# Tuning a nanobody against a DUF1318 protein

The target is a DUF1318 domain-containing protein from Pseudomonadota: MKTLIKACLLSLLLMTHATFAADLSTAKQQGWVGEQNNGYLGLVRSDAPADVKALLADVNAQRKAEFTQIARKNGIAEAEAARIFAREAETRTVPGNYIQNPAGGWVKK

The starting binder is a 124-residue nanobody: DVQLVESGGGLVQPGGSLRLSCAASGRPLVRYVMGWFRQAPGKEREFIGAISPLGSTTYYAVSEKGRFTISRDNSKNTLYLQMNSLRPEDTAVYYCAAADTIDITRNEADYEYWGQGTLVTVSS

In silico complex, binder last:
Amino acid sequence: MKTLIKACLLSLLLMTHATFAADLSTAKQQGWVGEQNNGYLGLVRSDAPADVKALLADVNAQRKAEFTQIARKNGIAEAEAARIFAREAETRTVPGNYIQNPAGGWVKK
Amino acid sequence: DVQLVESGGGLVQPGGSLRLSCAASGRPLVRYVMGWFRQAPGKEREFIGAISPLGSTTYYAVSEKGRFTISRDNSKNTLYLQMNSLRPEDTAVYYCAAADTIDITRNEADYEYWGQGTLVTVSS
């Protein structure tokens, strides 16, 4: 009963093989995605294109796997590992790209 | 700066295996996504795969079909590429590269630091 699963895998495969016009750097520079306070990417604009939303989801899944490993190695909660990363991500964000202020609003750095 | 040096290349028969190493100096690799690329004679450089800073995620180009395994040992500041079931078409110069990000990327332009390459020749 796995026709839907095969279609999902095919879509994921096509996304990984696509001549992806937007990459993460481009998506950030164009103002579609930004660094959240919680260590994950967020949509700055809710009307982002479908390929940007798919990129966001893929990046966040990969980040979660890394935060799980950081948390396990350091004996801390996963959310704490993500928040520690969030401070580094804010520091590394290129001027003109979006970050969240303490209240959760989007600000260009 | 990060300096990267590949080793382990050489001549191998079809069906054989090789393990490439990429030794880093200058800065710890632990903050970088690491990638492997290759360039066959007369072809553009192609992405093989990448590994996240702590090794939680690996991503491979579909063309490898499970023959290659990327690993890293951050305590030794070293990246590895295990290549099995080698074919003449795998003949290329192999490069390691580092991107200052936590996020896996196959985009060559995201990689700031590159090794000089090591030659792998698969031939009888």

The site is largely helical. The binder's CDR2 loop lies along the target's Gln62 to Ile70, while CDR3 reaches the target's Leu24, Val59, Arg63, Phe85 and Arg92. Both loops meet target Glu66. Numbering runs sequentially along each chain, without an antibody scheme.

All structures and outcomes here are computed predictions, not measurements. Each mutant is compared with the working design, the best so far, and an edit carries forward only where stated.

## The CDR2 turn and CDR1

Q: How does S56G affect binding strength?

A: Predicted binding decreases. Binder Ser56 rests against the target's Ala65, Glu66 and Gln69 and hydrogen-bonds to each. With glycine, no reliable pose emerges, perhaps because the turn loses its side-chain contacts and becomes more flexible.

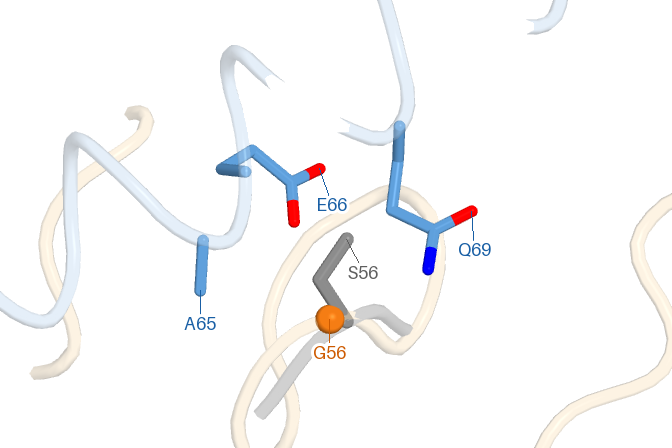
S56G beside target Ala65, Glu66 and Gln69, with the old side chain gray, the new residue orange and the target's residues blue. The close-ups each come from a single predicted structure, whose polar contacts are dashed; a bond that most other predictions lack is treated as absent in the text.

Q: Could R31G weaken the interaction?

A: Yes, it likely weakens it greatly. Binder Arg31, in CDR1, sits near target Arg92, so removing it might seem to relieve repulsion. Yet the mutant cannot be placed with confidence, and the starting contacts do not explain why.

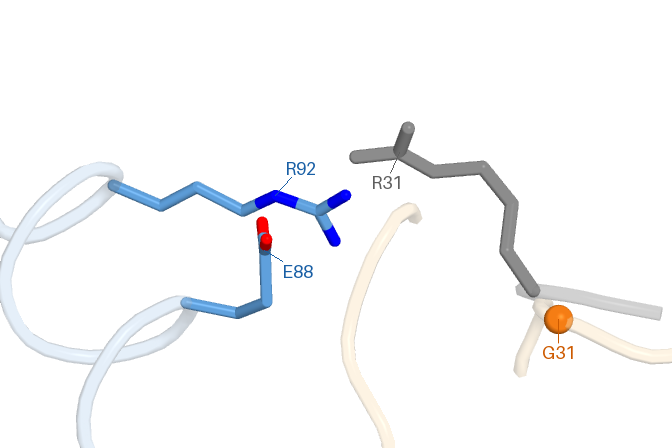
R31G with target Glu88 and Arg92.

## The hydrophobic residues of CDR3

Q: Does I102F help or hurt?

A: It is predicted to help, and joins the working design. Binder Ile102 touches the target's Glu66 and Phe85. Phenylalanine keeps both, reaches target Arg63 and Phe67, and adds a backbone hydrogen bond to target Gln62. A broad ring plausibly fills this partly aromatic patch better.

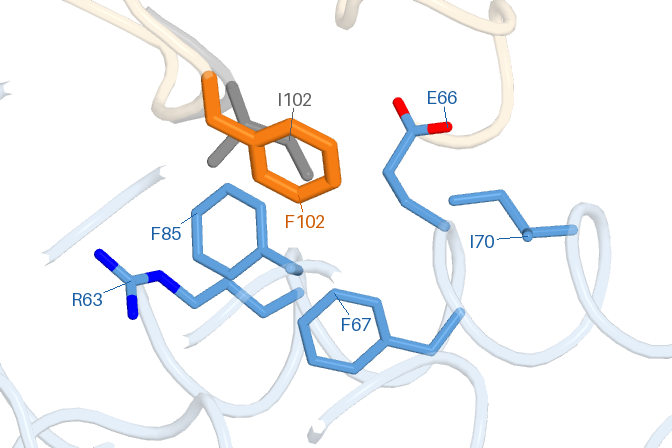
I102F among target Arg63, Glu66, Phe67, Ile70 and Phe85.

Q: What does F102L do to binding strength?

A: Predicted binding falls sharply. Leucine keeps target Phe85 but trades the target's Arg63, Glu66 and Phe67 for Glu88, Ala89 and Arg92. The pose shifts and CDR2 loses contacts, although binder Arg31 gains a backbone hydrogen bond to target Arg92. Hydrophobicity alone seems insufficient here; shape appears to matter too.

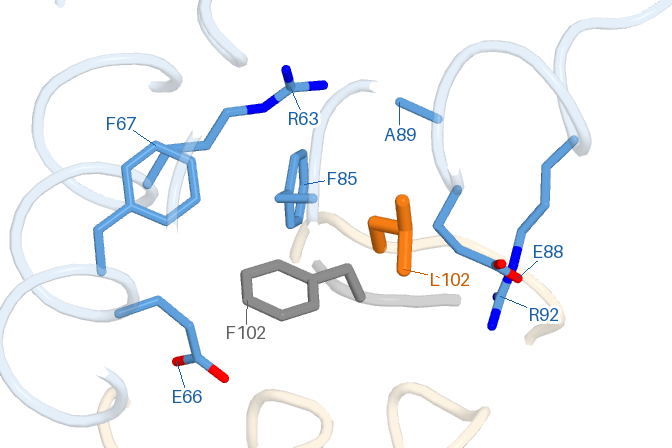
F102L with target Arg63, Glu66, Phe67, Phe85, Glu88, Ala89 and Arg92.

Q: Might I104H weaken the interaction?

A: Yes, weaker binding is expected. Binder Ile104 lies against target Gln62 and hydrogen-bonds to it through the backbone. Histidine still touches and bonds to that residue, but binder Ser56 loses its bond to the backbone of target Ala65. The cost may therefore arise partly in CDR2.

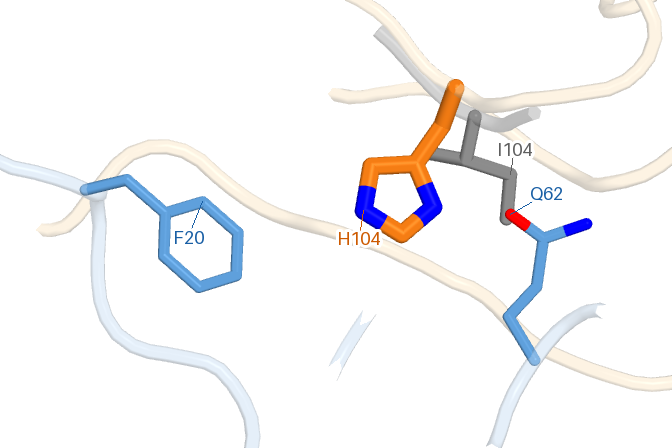
I104H near target Phe20 and Gln62.

## The serines of CDR2

Q: Does S52R help or hurt?

A: It hurts badly in the prediction. Binder Ser52 nestles against target Glu66 and hydrogen-bonds to it. Arginine offers a complementary charge but yields no dependable pose, possibly because it is too long for the space.

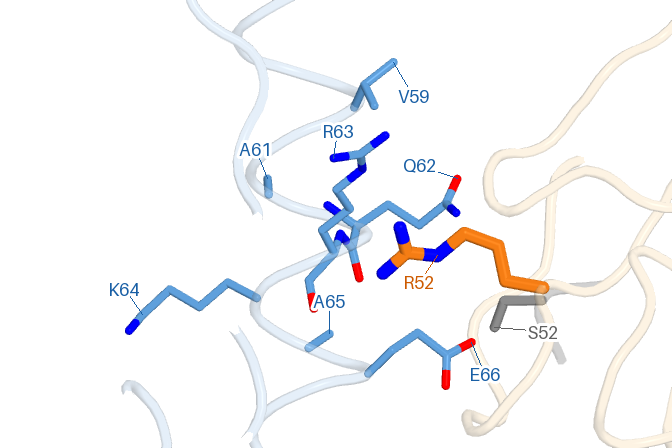
S52R laid onto the earlier design's pose, beside target Val59 and Ala61 through Glu66.

Q: What is the impact of S56Y?

A: Modelled binding weakens. Tyrosine gives up serine's hydrogen bonds and spreads across the target's Glu66, Gln69, Ile70 and Lys73. In the shifted pose, binder Thr57 gains hydrogen bonds to target Glu66, while binder Ser52 and Leu54 lose contacts with it. The bulky ring may push the loop out of register.

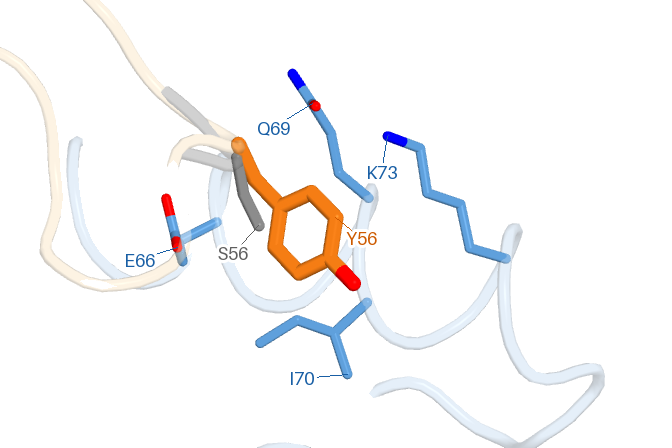
S56Y with target Glu66, Gln69, Ile70 and Lys73, the old binder laid onto the new pose.

Q: Could S56R weaken the interaction?

A: Yes, and the predicted loss is large. Serine's close fit against target Ala65, Glu66 and Gln69 gives way to an uncertain pose. Together with tyrosine, this suggests that large side chains suit the position poorly.

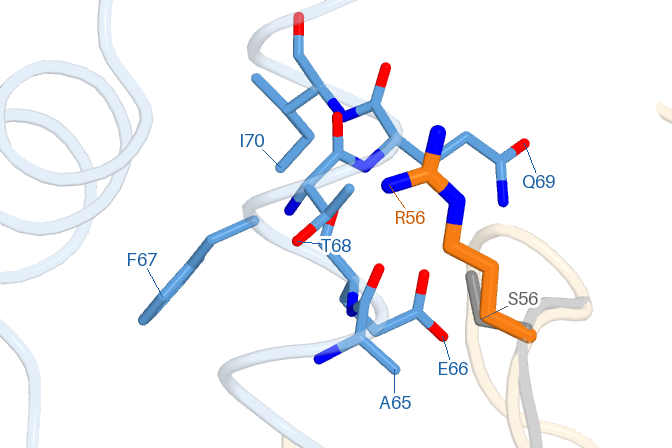
S56R laid onto the earlier design's pose, along target Ala65 through Ile70.

## CDR3 beside target Arg63

Q: Does D103N help or hurt?

A: It is predicted to hurt severely. Binder Asp103 forms a salt bridge with target Arg63 and leans on target Leu24 and Val59. Asparagine has a similar shape but no charge, and leaves no convincing pose. The salt bridge probably outweighs any repulsion from nearby target Glu35.

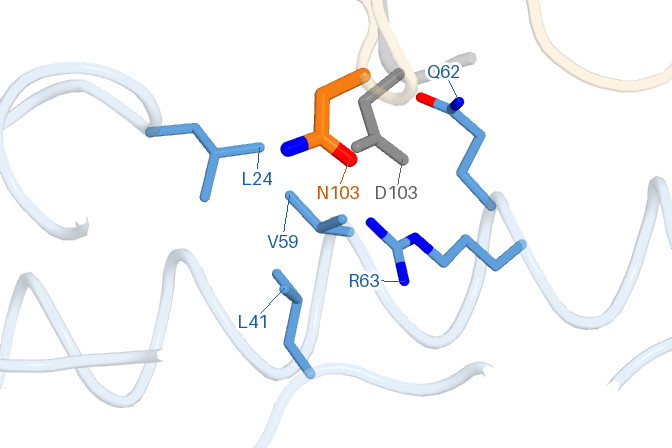
D103N laid onto the earlier design's pose, with target Leu24, Leu41, Val59, Gln62 and Arg63.

## Between target Glu66 and Arg92

Q: How does L54H change binding strength?

A: Predicted binding increases, and the edit is kept. Like leucine, binder His54 sits against target Glu66 and Ile70, with a backbone hydrogen bond to the former. Binder Ser56 exchanges its bonds to target Ala65 and Gln69 for further bonds to Glu66. A polar ring may suit this partly charged surface, though the gain could also come from the loop's rearranged bonds.

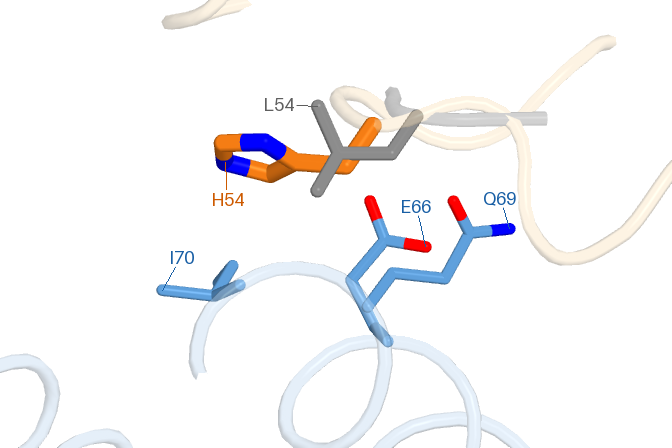
L54H beside target Glu66, Gln69 and Ile70.

Q: Could F102I, restoring the original residue, weaken the interaction?

A: Yes, it likely does. Isoleucine retains the target's Arg63, Glu66, Phe67 and Phe85 but misses target Ile70, which the ring now reaches. Phenylalanine's advantage thus persists alongside binder His54, plausibly through its greater reach.

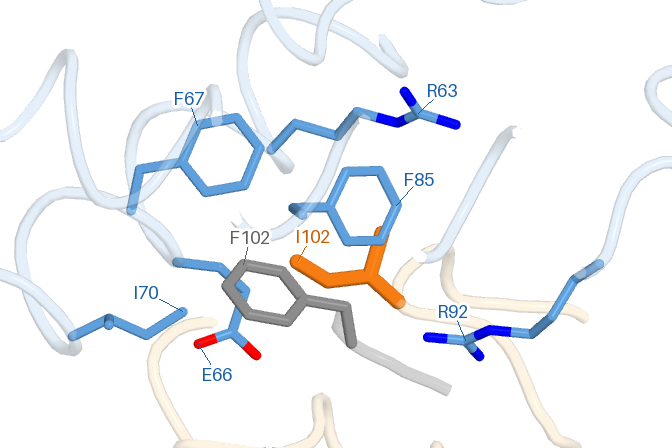
F102I among target Arg63, Glu66, Phe67, Ile70, Phe85 and Arg92.

Q: Does P53D help or hurt?

A: It hurts predicted binding greatly. Binder Pro53 only grazes target Glu66. Aspartate makes a salt bridge with target Arg92, but in a different pose. Proline may matter for holding CDR2 in shape, a role that a new charge pair would not replace.

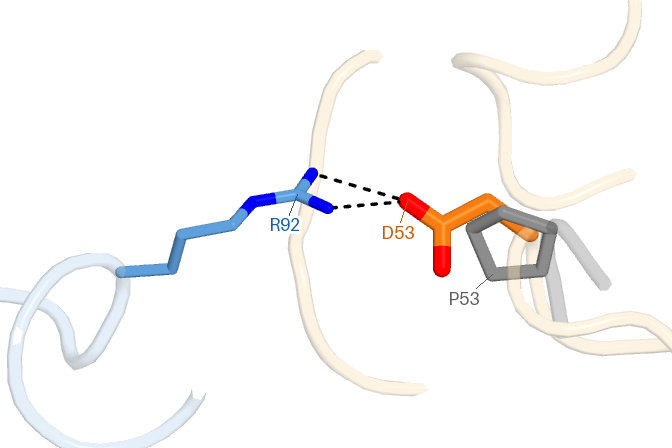
P53D with target Arg92, the old binder laid onto the new pose.

Q: What does D100N do to binding strength?

A: Computed binding decreases. Binder Asp100 forms a salt bridge with target Arg92, which neutral asparagine hardly contacts. Binder Phe102 also leaves the target's Arg63 and Glu66 for Glu88, Ala89 and Arg92, suggesting that the bridge helps position CDR3.

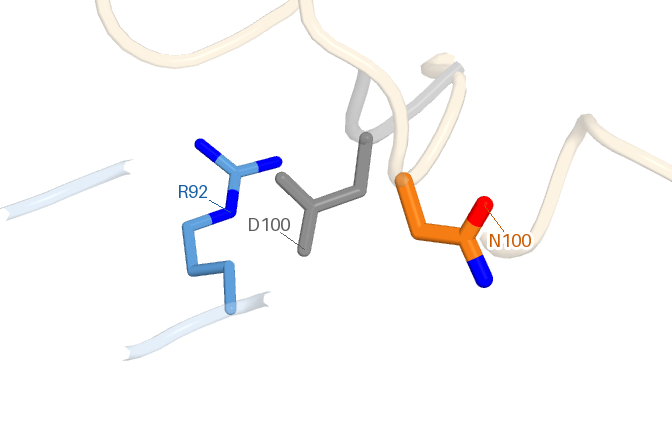
D100N beside target Arg92.

Q: Could S52E weaken the interaction?

A: Yes, a steep drop is predicted. Binder Ser52 hydrogen-bonds to target Glu66, whereas glutamate would put one negative charge beside another, and no trustworthy pose results. Since arginine also fares badly, size or the missing hydroxyl may matter beyond charge.

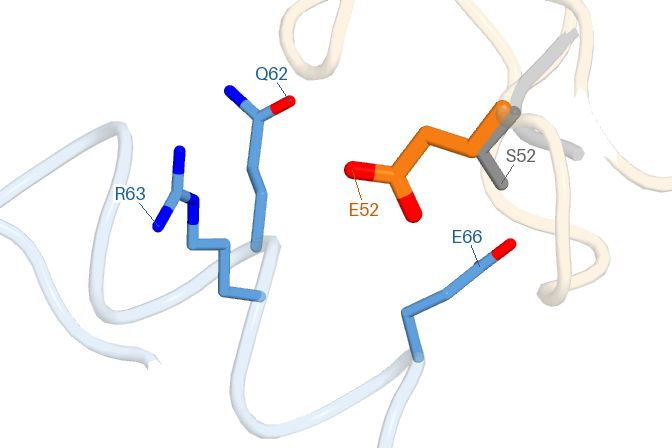
S52E laid onto the earlier design's pose, near target Gln62, Arg63 and Glu66.

## CDR3 beside target Asp23

Q: Does N107T help or hurt?

A: Neither: predicted binding stays about the same, and the working design keeps Asn107. Its hydrogen bond to target Asp23 dwindles to a glancing contact with threonine, so that bond appears to contribute little.

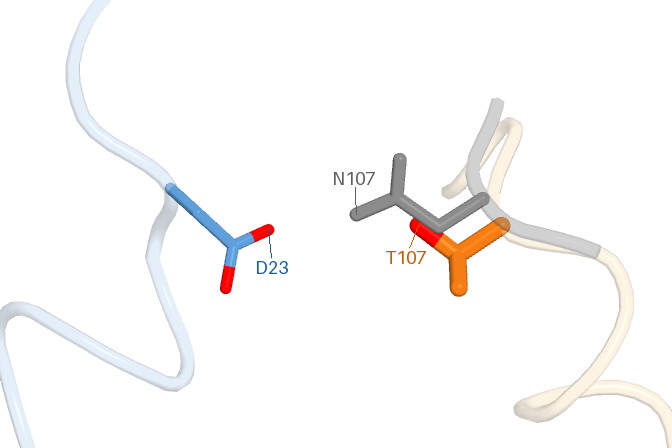
N107T beside target Asp23.

## CDR2 along the target helix

Q: What is the impact of S56A?

A: Predicted binding strengthens, and the edit carries forward. Alanine loses the hydroxyl's bonds to target Glu66 but keeps the backbone bond and its fit against target Ala65 and Glu66. It also gains packing and a backbone hydrogen bond with target Gln69. A methyl group may let the turn sit close without glycine's flexibility, though the other substitutions here precede L54H.

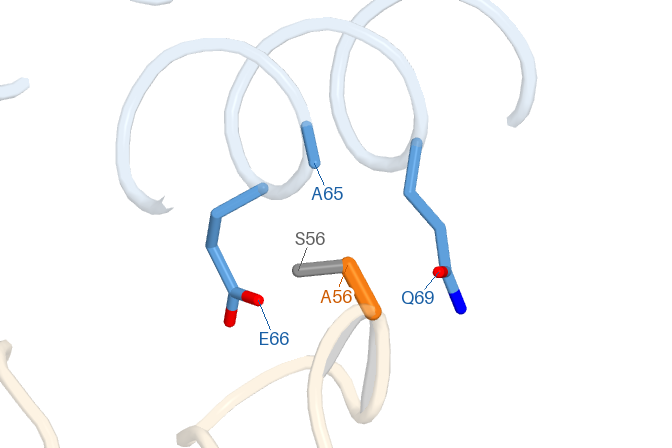
S56A with target Ala65, Glu66 and Gln69, the old binder laid onto the new pose.

Q: Might G55E weaken the interaction?

A: Yes, it is expected to. Binder Gly55 skims target Glu66 and Gln69, and glutamate only brushes target Glu66 and Lys73. Meanwhile, binder Ala56 loses its packing against target Gln69, and binder Arg31 loses a backbone bond to target Arg92. The added side chain may disturb the turn while offering little in return.

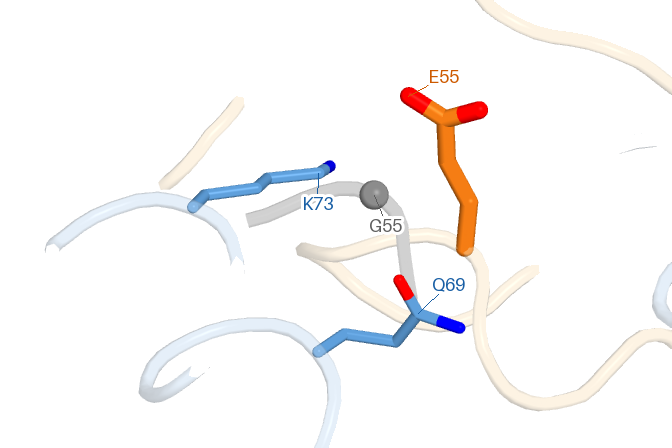
G55E near target Gln69 and Lys73.

Q: Does T57N help or hurt?

A: It helps in the prediction and enters the working design. Binder Thr57 simply rests on target Gln62. Asparagine keeps that contact and adds hydrogen bonds to the same residue's backbone and to target Glu66. Its amide seems well placed to link neighboring turns of the helix.

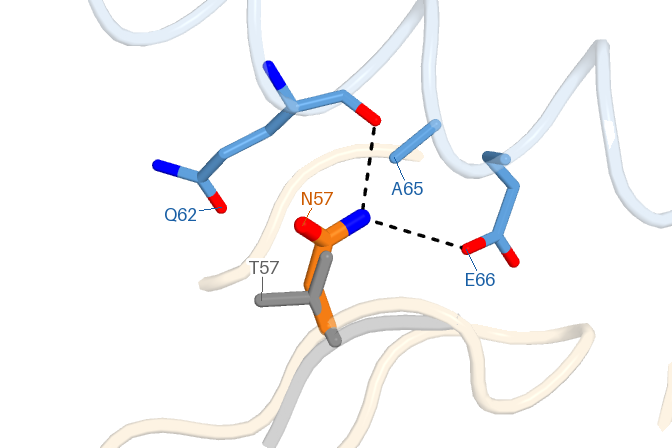
T57N beside target Gln62, Ala65 and Glu66.

## The whole interface

The best design overall is L54H+S56A+T57N+I102F: DVQLVESGGGLVQPGGSLRLSCAASGRPLVRYVMGWFRQAPGKEREFIGAISPHGANTYYAVSEKGRFTISRDNSKNTLYLQMNSLRPEDTAVYYCAAADTFDITRNEADYEYWGQGTLVTVSS

It is predicted to bind far better than the starting nanobody, with a confidently modelled interface.

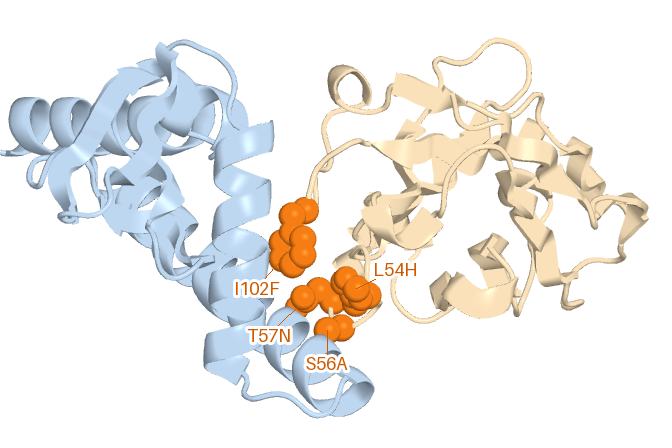
The final complex, with the target pale blue, the binder pale orange and side chains that differ from the start as orange spheres.

What does this target want from a binder? In CDR3, the predictions favor phenylalanine at 102, against the target's Arg63, Glu66, Phe67 and Phe85. They also favor negative charges on either side, with binder Asp100 paired to target Arg92 and binder Asp103 to target Arg63. At 104, isoleucine is preferred to histidine.

In CDR2, they favor hydrogen bonds gathered around target Glu66, from the side chains of binder Ser52 and Asn57 and the backbones of binder His54 and Ala56. The binder's Pro53, Gly55 and Arg31 are worth retaining, even though their contacts look sparse or unfavorable.

The predictions argue against long, charged side chains at binder position 52, glycine or bulk at 56, acids at 53 and 55, leucine or isoleucine at 102, and neutralizing Asp100 or Asp103.